Interviewer: The target is a Dabb family protein from Bacteroidota, with this sequence: MVIFNLPYQEGSVEARTFLEDGTRILTAIPVVRNFQAFKQVSKKNDFQYGFSMVFANQDDYDIYNQHPDHVAFVQERWLKEVTDFLEIDLNRHH

The starting nanobody, numbered sequentially along its chain, is: QVQLQESGGGLVQAGGSLRLSCAASGRTGSLYSIGWFRQAPGKEREFVAAIDSMIVLTNYADSVKGRFTISRDNAKNTVYLQMNSLKPEDTAVYYCAATNKDLTLELVKYWGQGTQVTVSS

Structure prediction before any mutation:
């Protein structure tokens, strides 16, 4: 999961376009499961949005990180538009 | 906030090898790039190598391509710089650096304290 900020006003076309493009591009990657985009609503931090996705194992996460469409999205959109972020990676607790 | 701790510097003969380590701690989930800069006496700090956290990409300065390899151990939150075929011109203080952007000198947010590498002929 990653929570992040954009430089656009909330509800702007630019913000919505980023979220829609991220959803479309990343959901199409086969190893990505249960992709969701969120508005972050807690008053306890300053992040605006979140992307969530699930991987079957570490190998699938590594495939995602190397996938051409993910690489292109990061280089062309993420690095240019996201102002700050925090990645949070979770395993199920038994 | 993020703390960076370098280790592995020392004296080595030309043609030799060293491995530098950079242990990262704190809010490392905010980092996009981690890597190395170096500064020789009387010169400006220059880029050496970087590794990305999101898109397993590596970048190298032309002067070190084919000789240096950057790698990451995610379990230990540690980045390594394997330096092979060392030359006297590789003598410098090596700094670990990290940022939430592309790793350029202007965009570095966190610096380590530096570790000395000395290559004798």

Designer: All structures and outcomes here are computed predictions, untested by experiment.

Interviewer: What happens with V56D and D102L in the binder?

Designer: Predicted binding is about the same, so the starting design remains the incumbent. In CDR3, leucine 102 rests against target L79, which the aspartate only grazes. In CDR2, position 56 loses its contact with target Q66. The two effects may cancel.

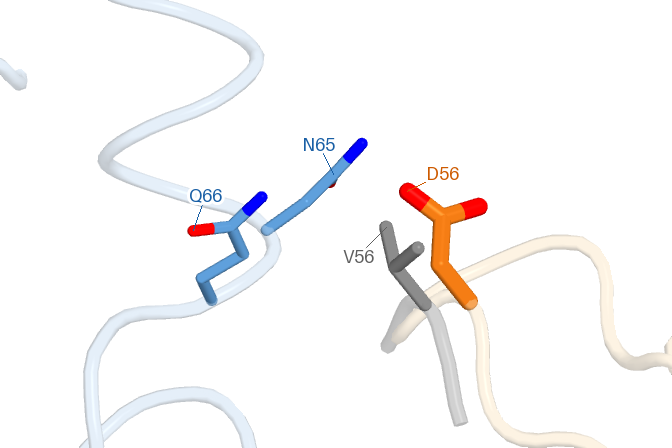
Binder V56D beside target N65 and Q66, with the old side chain gray, the new one orange and target residues blue. Dashes in these pictures mark polar contacts in a single prediction; a bond that most other predictions lack is treated as absent in the text.

Interviewer: And V56D paired with L57N?

Designer: Again, computed binding hardly changes, and the incumbent stays. Aspartate 56 only brushes target Q66, where valine sits snugly. Position 57 skims target Q75 as either leucine or asparagine.

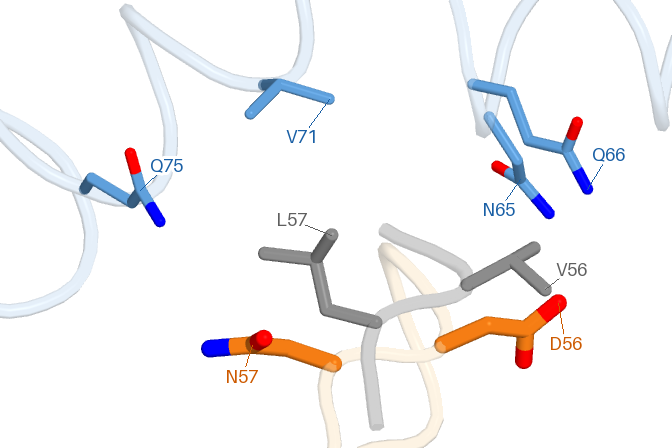
Binder V56D and L57N with target N65, Q66, V71 and Q75.

Interviewer: What about L57N with D102L?

Designer: That is a predicted gain, and both substitutions enter the incumbent. L102 meets target L79, a hydrophobic pairing that probably suits this spot better than a charged aspartate. N57 remains marginal at target Q75, while the unchanged binder V56 gains packing and a backbone hydrogen bond with target N65. Neither substitution can take the credit alone.

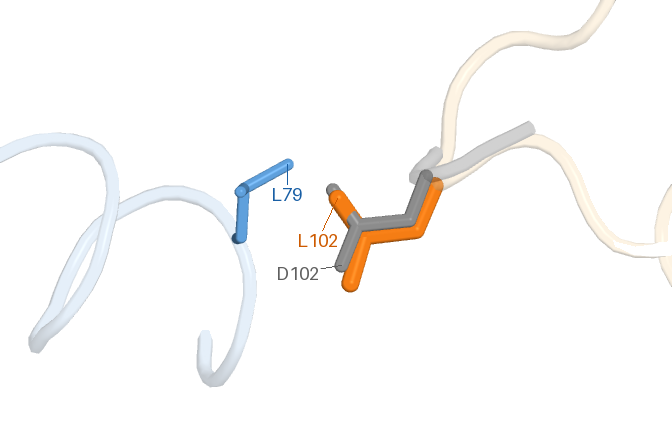
Binder D102L with target L79.

Interviewer: From there, how do L31V and K101Y fare?

Designer: They are predicted to diminish binding and are dropped. Position 31, in CDR1, grazes target F85 either way. Lysine 101 hydrogen-bonds to the backbone of target V82, whereas tyrosine bonds to that of T83. The rigid ring may fit less well, though these contacts don't settle the cause.

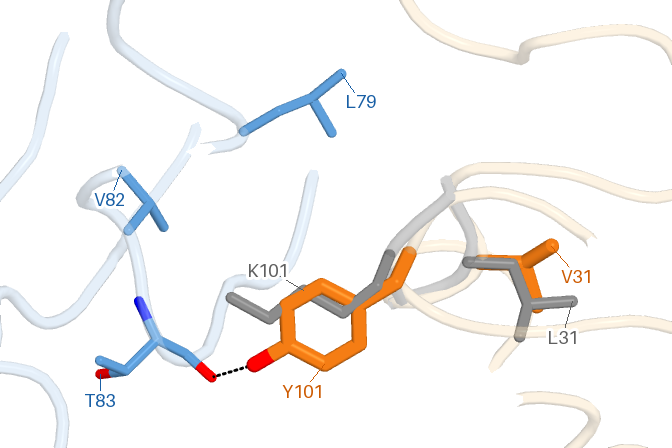
Binder K101Y and L31V with target L79, V82 and T83.

Interviewer: What do S30G and I55Q do?

Designer: They are computed to be roughly neutral, so the incumbent stands. Position 30 stays peripheral, but glutamine 55 gives up isoleucine's packing against target H70, V71, V74 and Q75 and only brushes Q66. The pose shifts: binder M54 trades target W78 and F85 for N65 and H70, and binder S53 replaces V56 in bonding to N65. The new contacts may offset the lost ones.

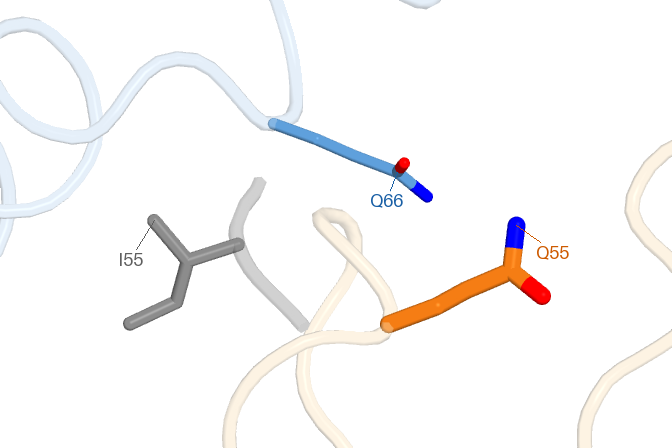
Binder I55Q with target Q66, the old binder laid onto the new pose.

Interviewer: Suppose G29D is combined with the reversal N57L?

Designer: The result is a large predicted loss, and neither is kept. Binder G29 shares a backbone hydrogen bond with target E87, but the variant cannot be placed reliably. Since earlier designs accommodate L57, I suspect the aspartate, which could repel E87 or restrict a backbone shape that glycine allows.

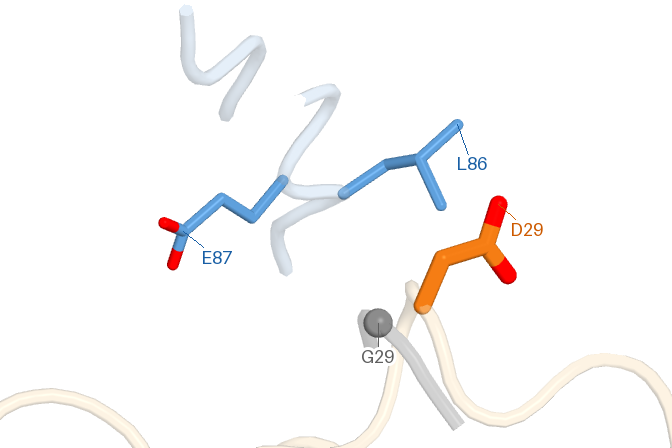
Binder G29D with target L86 and E87.

Interviewer: How about M54K and K101E?

Designer: They are computed to be strongly unfavorable, and the incumbent holds. No dependable pose emerges. Methionine 54 lies against target V74, W78 and F85, where burying a lysine's charge would probably be costly. Glutamate 101 also cannot donate lysine's hydrogen bond to the target V82 backbone.

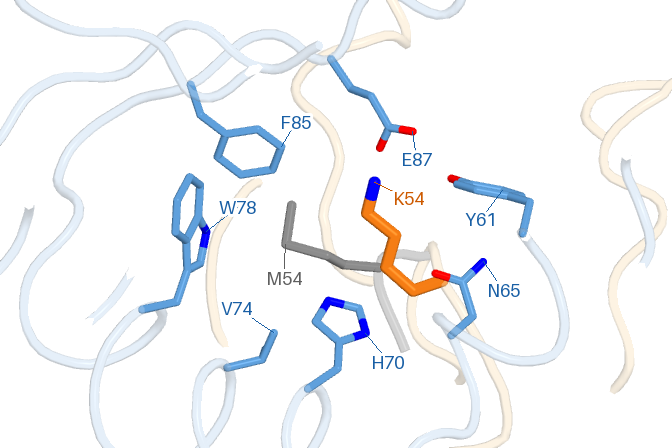
Binder M54K near target V74, W78 and F85, the variant laid onto the earlier design's pose.

Interviewer: And K101F with L102M?

Designer: This pair is predicted to diminish binding sharply and is discarded. Its placement is uncertain, so I can only reason from the old contacts. Phenylalanine has no side-chain donor for target V82, and flexible methionine may not reproduce leucine's fit against target L79.

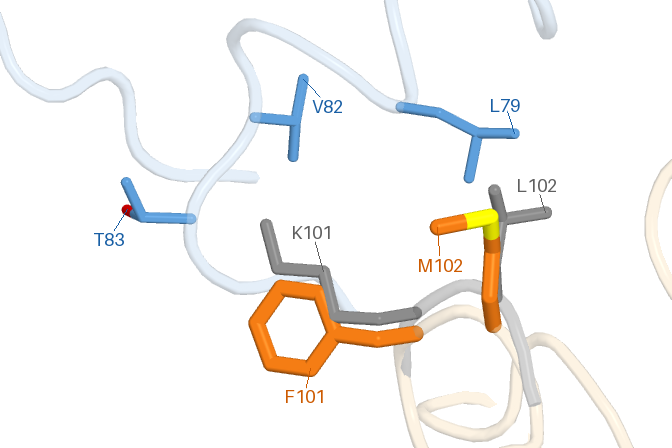
Binder K101F and L102M with target L79, V82 and T83.

Interviewer: What comes of M54F and V56S?

Designer: A predicted loss, leaving the incumbent in place. Phenylalanine keeps methionine's partners, target V74, W78 and F85. Serine, however, loses valine's packing and backbone bond with target N65 and scarcely reaches Q66, while binder I55 loses target H70. That loosening of CDR2 is a plausible cause.

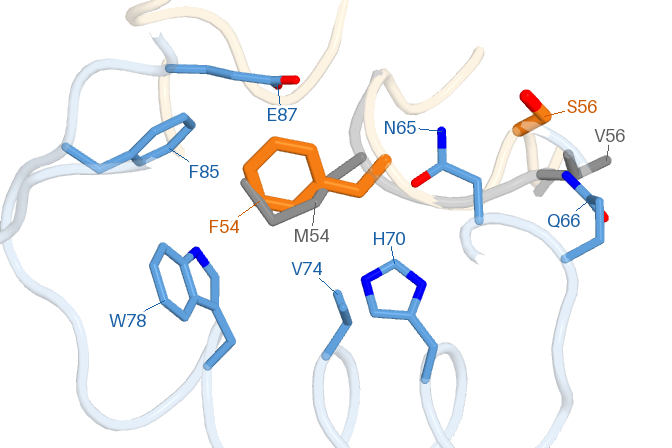
Binder M54F and V56S with target N65, Q66, V74, W78 and F85.

Interviewer: What about N57W and K101S?

Designer: The predicted loss is large, so both are rejected. There is no trustworthy pose to inspect. Serine may be too short to reach the target V82 backbone as lysine does, and bulky tryptophan may crowd the edge near target Q75, which asparagine only skims.

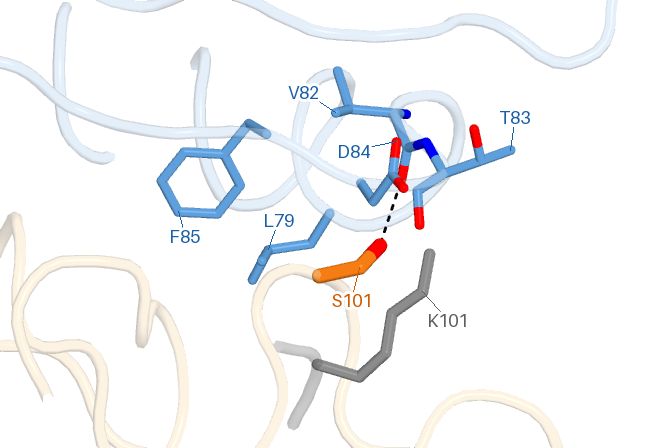
Binder K101S near target L79, V82 and T83.

Interviewer: How does the variant with S53L and T58I do?

Designer: It is predicted to boost binding and becomes the incumbent. Neither CDR2 position touches the target consistently, before or after, so the contacts don't explain it. An effect on the loop's shape is possible.

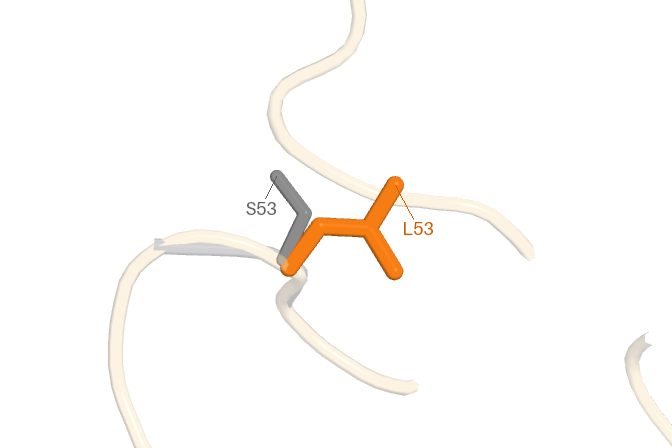
Binder S53L, with no target residue close enough to draw.

Interviewer: And S30F with L31K in CDR1?

Designer: That is computed to be very unfavorable and goes no further. Binder S30 lightly touches target F85 and L86, and binder L31 brushes F85. The variant has no reliable pose, perhaps because added bulk or charge disturbs the loop beside this target strand.

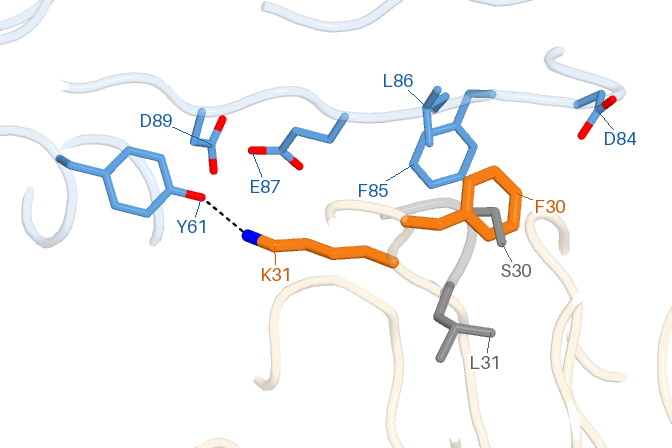
Binder L31K and S30F near target F85, L86 and E87.

Interviewer: What if two side chains shrink, with I55V and V56G?

Designer: A steep predicted loss follows, and the incumbent is retained. Valine 55 still meets target V71 and V74 but loses Q75. Glycine 56 gives up packing on target N65 and Q66, along with the backbone bond to N65. Less buried surface and a floppier loop could both contribute.

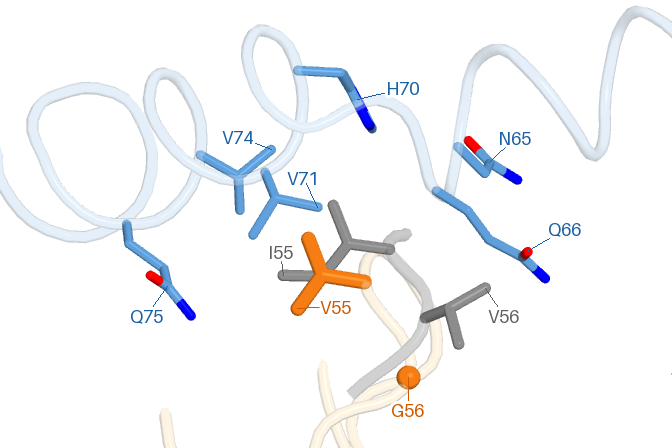
Binder I55V and V56G with target N65, Q66, V71, V74 and Q75.

Interviewer: How do G29E and K101Q fare together?

Designer: They are predicted to diminish binding greatly, and neither is adopted. In the incumbent, binder G29 bonds to the backbone of target E87 and binder K101 to that of target V82, but the variant's position on the target is uncertain. As with aspartate earlier, an acid at position 29 may repel E87 or strain the loop. Glutamine can donate a hydrogen bond, yet it is shorter than lysine and uncharged, so it may be a poor stand-in.

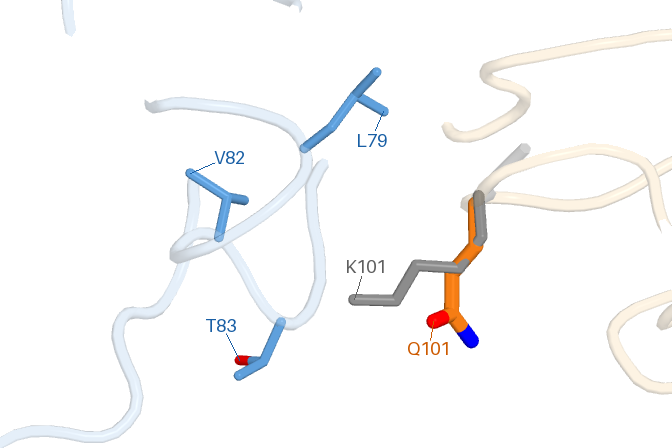
Binder K101Q near target L79, V82 and T83, the variant laid onto the earlier design's pose.

Interviewer: What does V56D do alongside T99S?

Designer: The pair is computed to be favorable, and both are carried forward. The contacts don't show why. Aspartate 56 packs against target Q66, but it loses the N65 contacts and sits near the like charge of target D62. Position 99, in CDR3, stays clear of the target with either residue. The earlier V56D variants show no net change, so I wouldn't credit the aspartate alone.

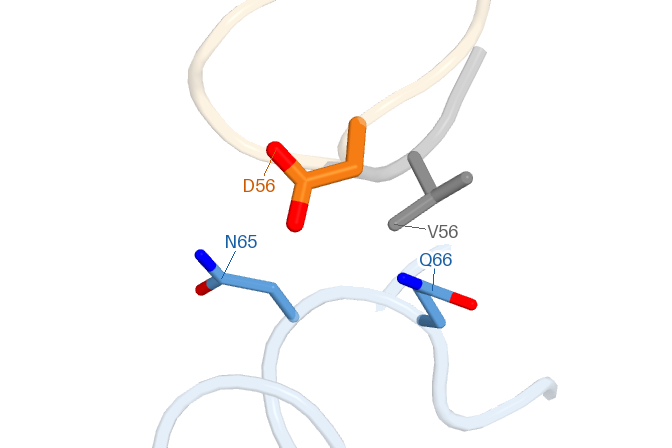
Binder V56D with target N65 and Q66.

Interviewer: And M54I with D56T?

Designer: That brings a large predicted loss, so the incumbent is unchanged. Isoleucine 54 keeps target F85 but loses V74 and W78, probably because its branched side chain has less reach than methionine's. Threonine 56 removes the like charge near target D62, yet it only grazes N65 and Q66. Either loss of packing could matter.

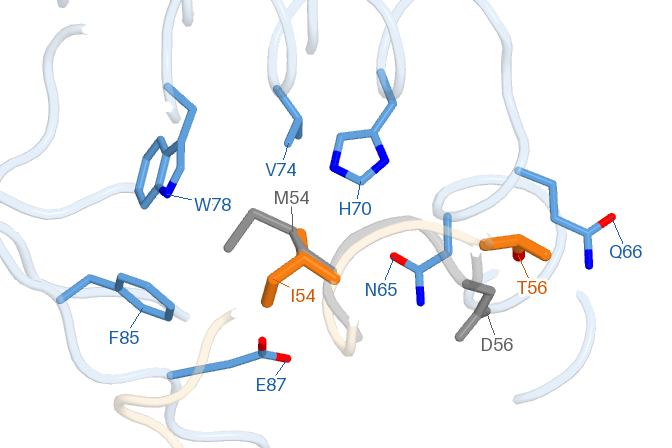
Binder M54I and D56T with target N65, Q66, V74, W78 and F85.

Interviewer: Which design comes out best overall?

Designer: The incumbent carrying S53L, V56D, L57N, T58I, T99S and D102L. It shows a large predicted gain over the start, and its interface is modelled with confidence. Its sequence is: QVQLQESGGGLVQAGGSLRLSCAASGRTGSLYSIGWFRQAPGKEREFVAAIDLMIDNINYADSVKGRFTISRDNAKNTVYLQMNSLKPEDTAVYYCAASNKLLTLELVKYWGQGTQVTVSS

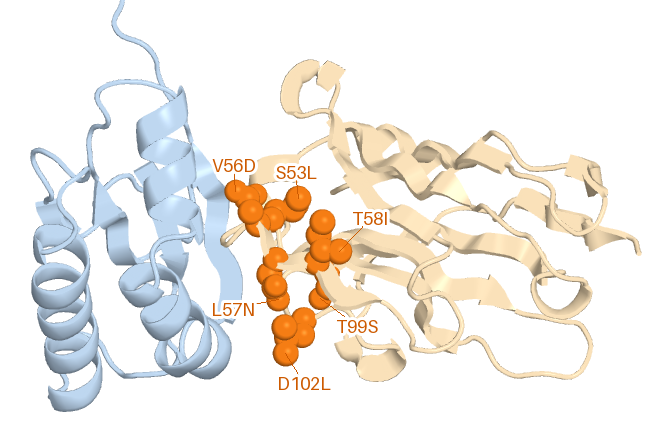
The whole final complex, with the target pale blue, the binder pale orange and the side chains that differ from the start as orange spheres.

Interviewer: So what does this target want from a binder?

Designer: The predictions favor hydrophobic cover for the target's helical V71, V74, W78 and L79 and the neighboring strand residue F85. Binder Y32 lays an aromatic ring against V74, L79 and F85, the long M54 spans V74, W78 and F85, I55 meets V71 and V74, and L102 adds to the packing on L79. At binder position 56, they favor a side chain that stays against target Q66, as valine or aspartate can.

They also favor hydrogen bonds to the target's backbone, from binder G29 to E87 and from binder N100 to T83. Lysine looks worth keeping at 101: its bond to target V82 is not among the final design's main contacts, but every variant replacing it is a predicted loss. Some gains come with substitutions that make no lasting contact, at binder 53, 58 and 99, so loop shape may count too.

Because the substitutions come in pairs, the cautions are inferences. The predictions argue against acids at binder position 29, added bulk and charge at 30 and 31, a charged or shorter branched side chain at 54, and glycine, serine or threonine at 56.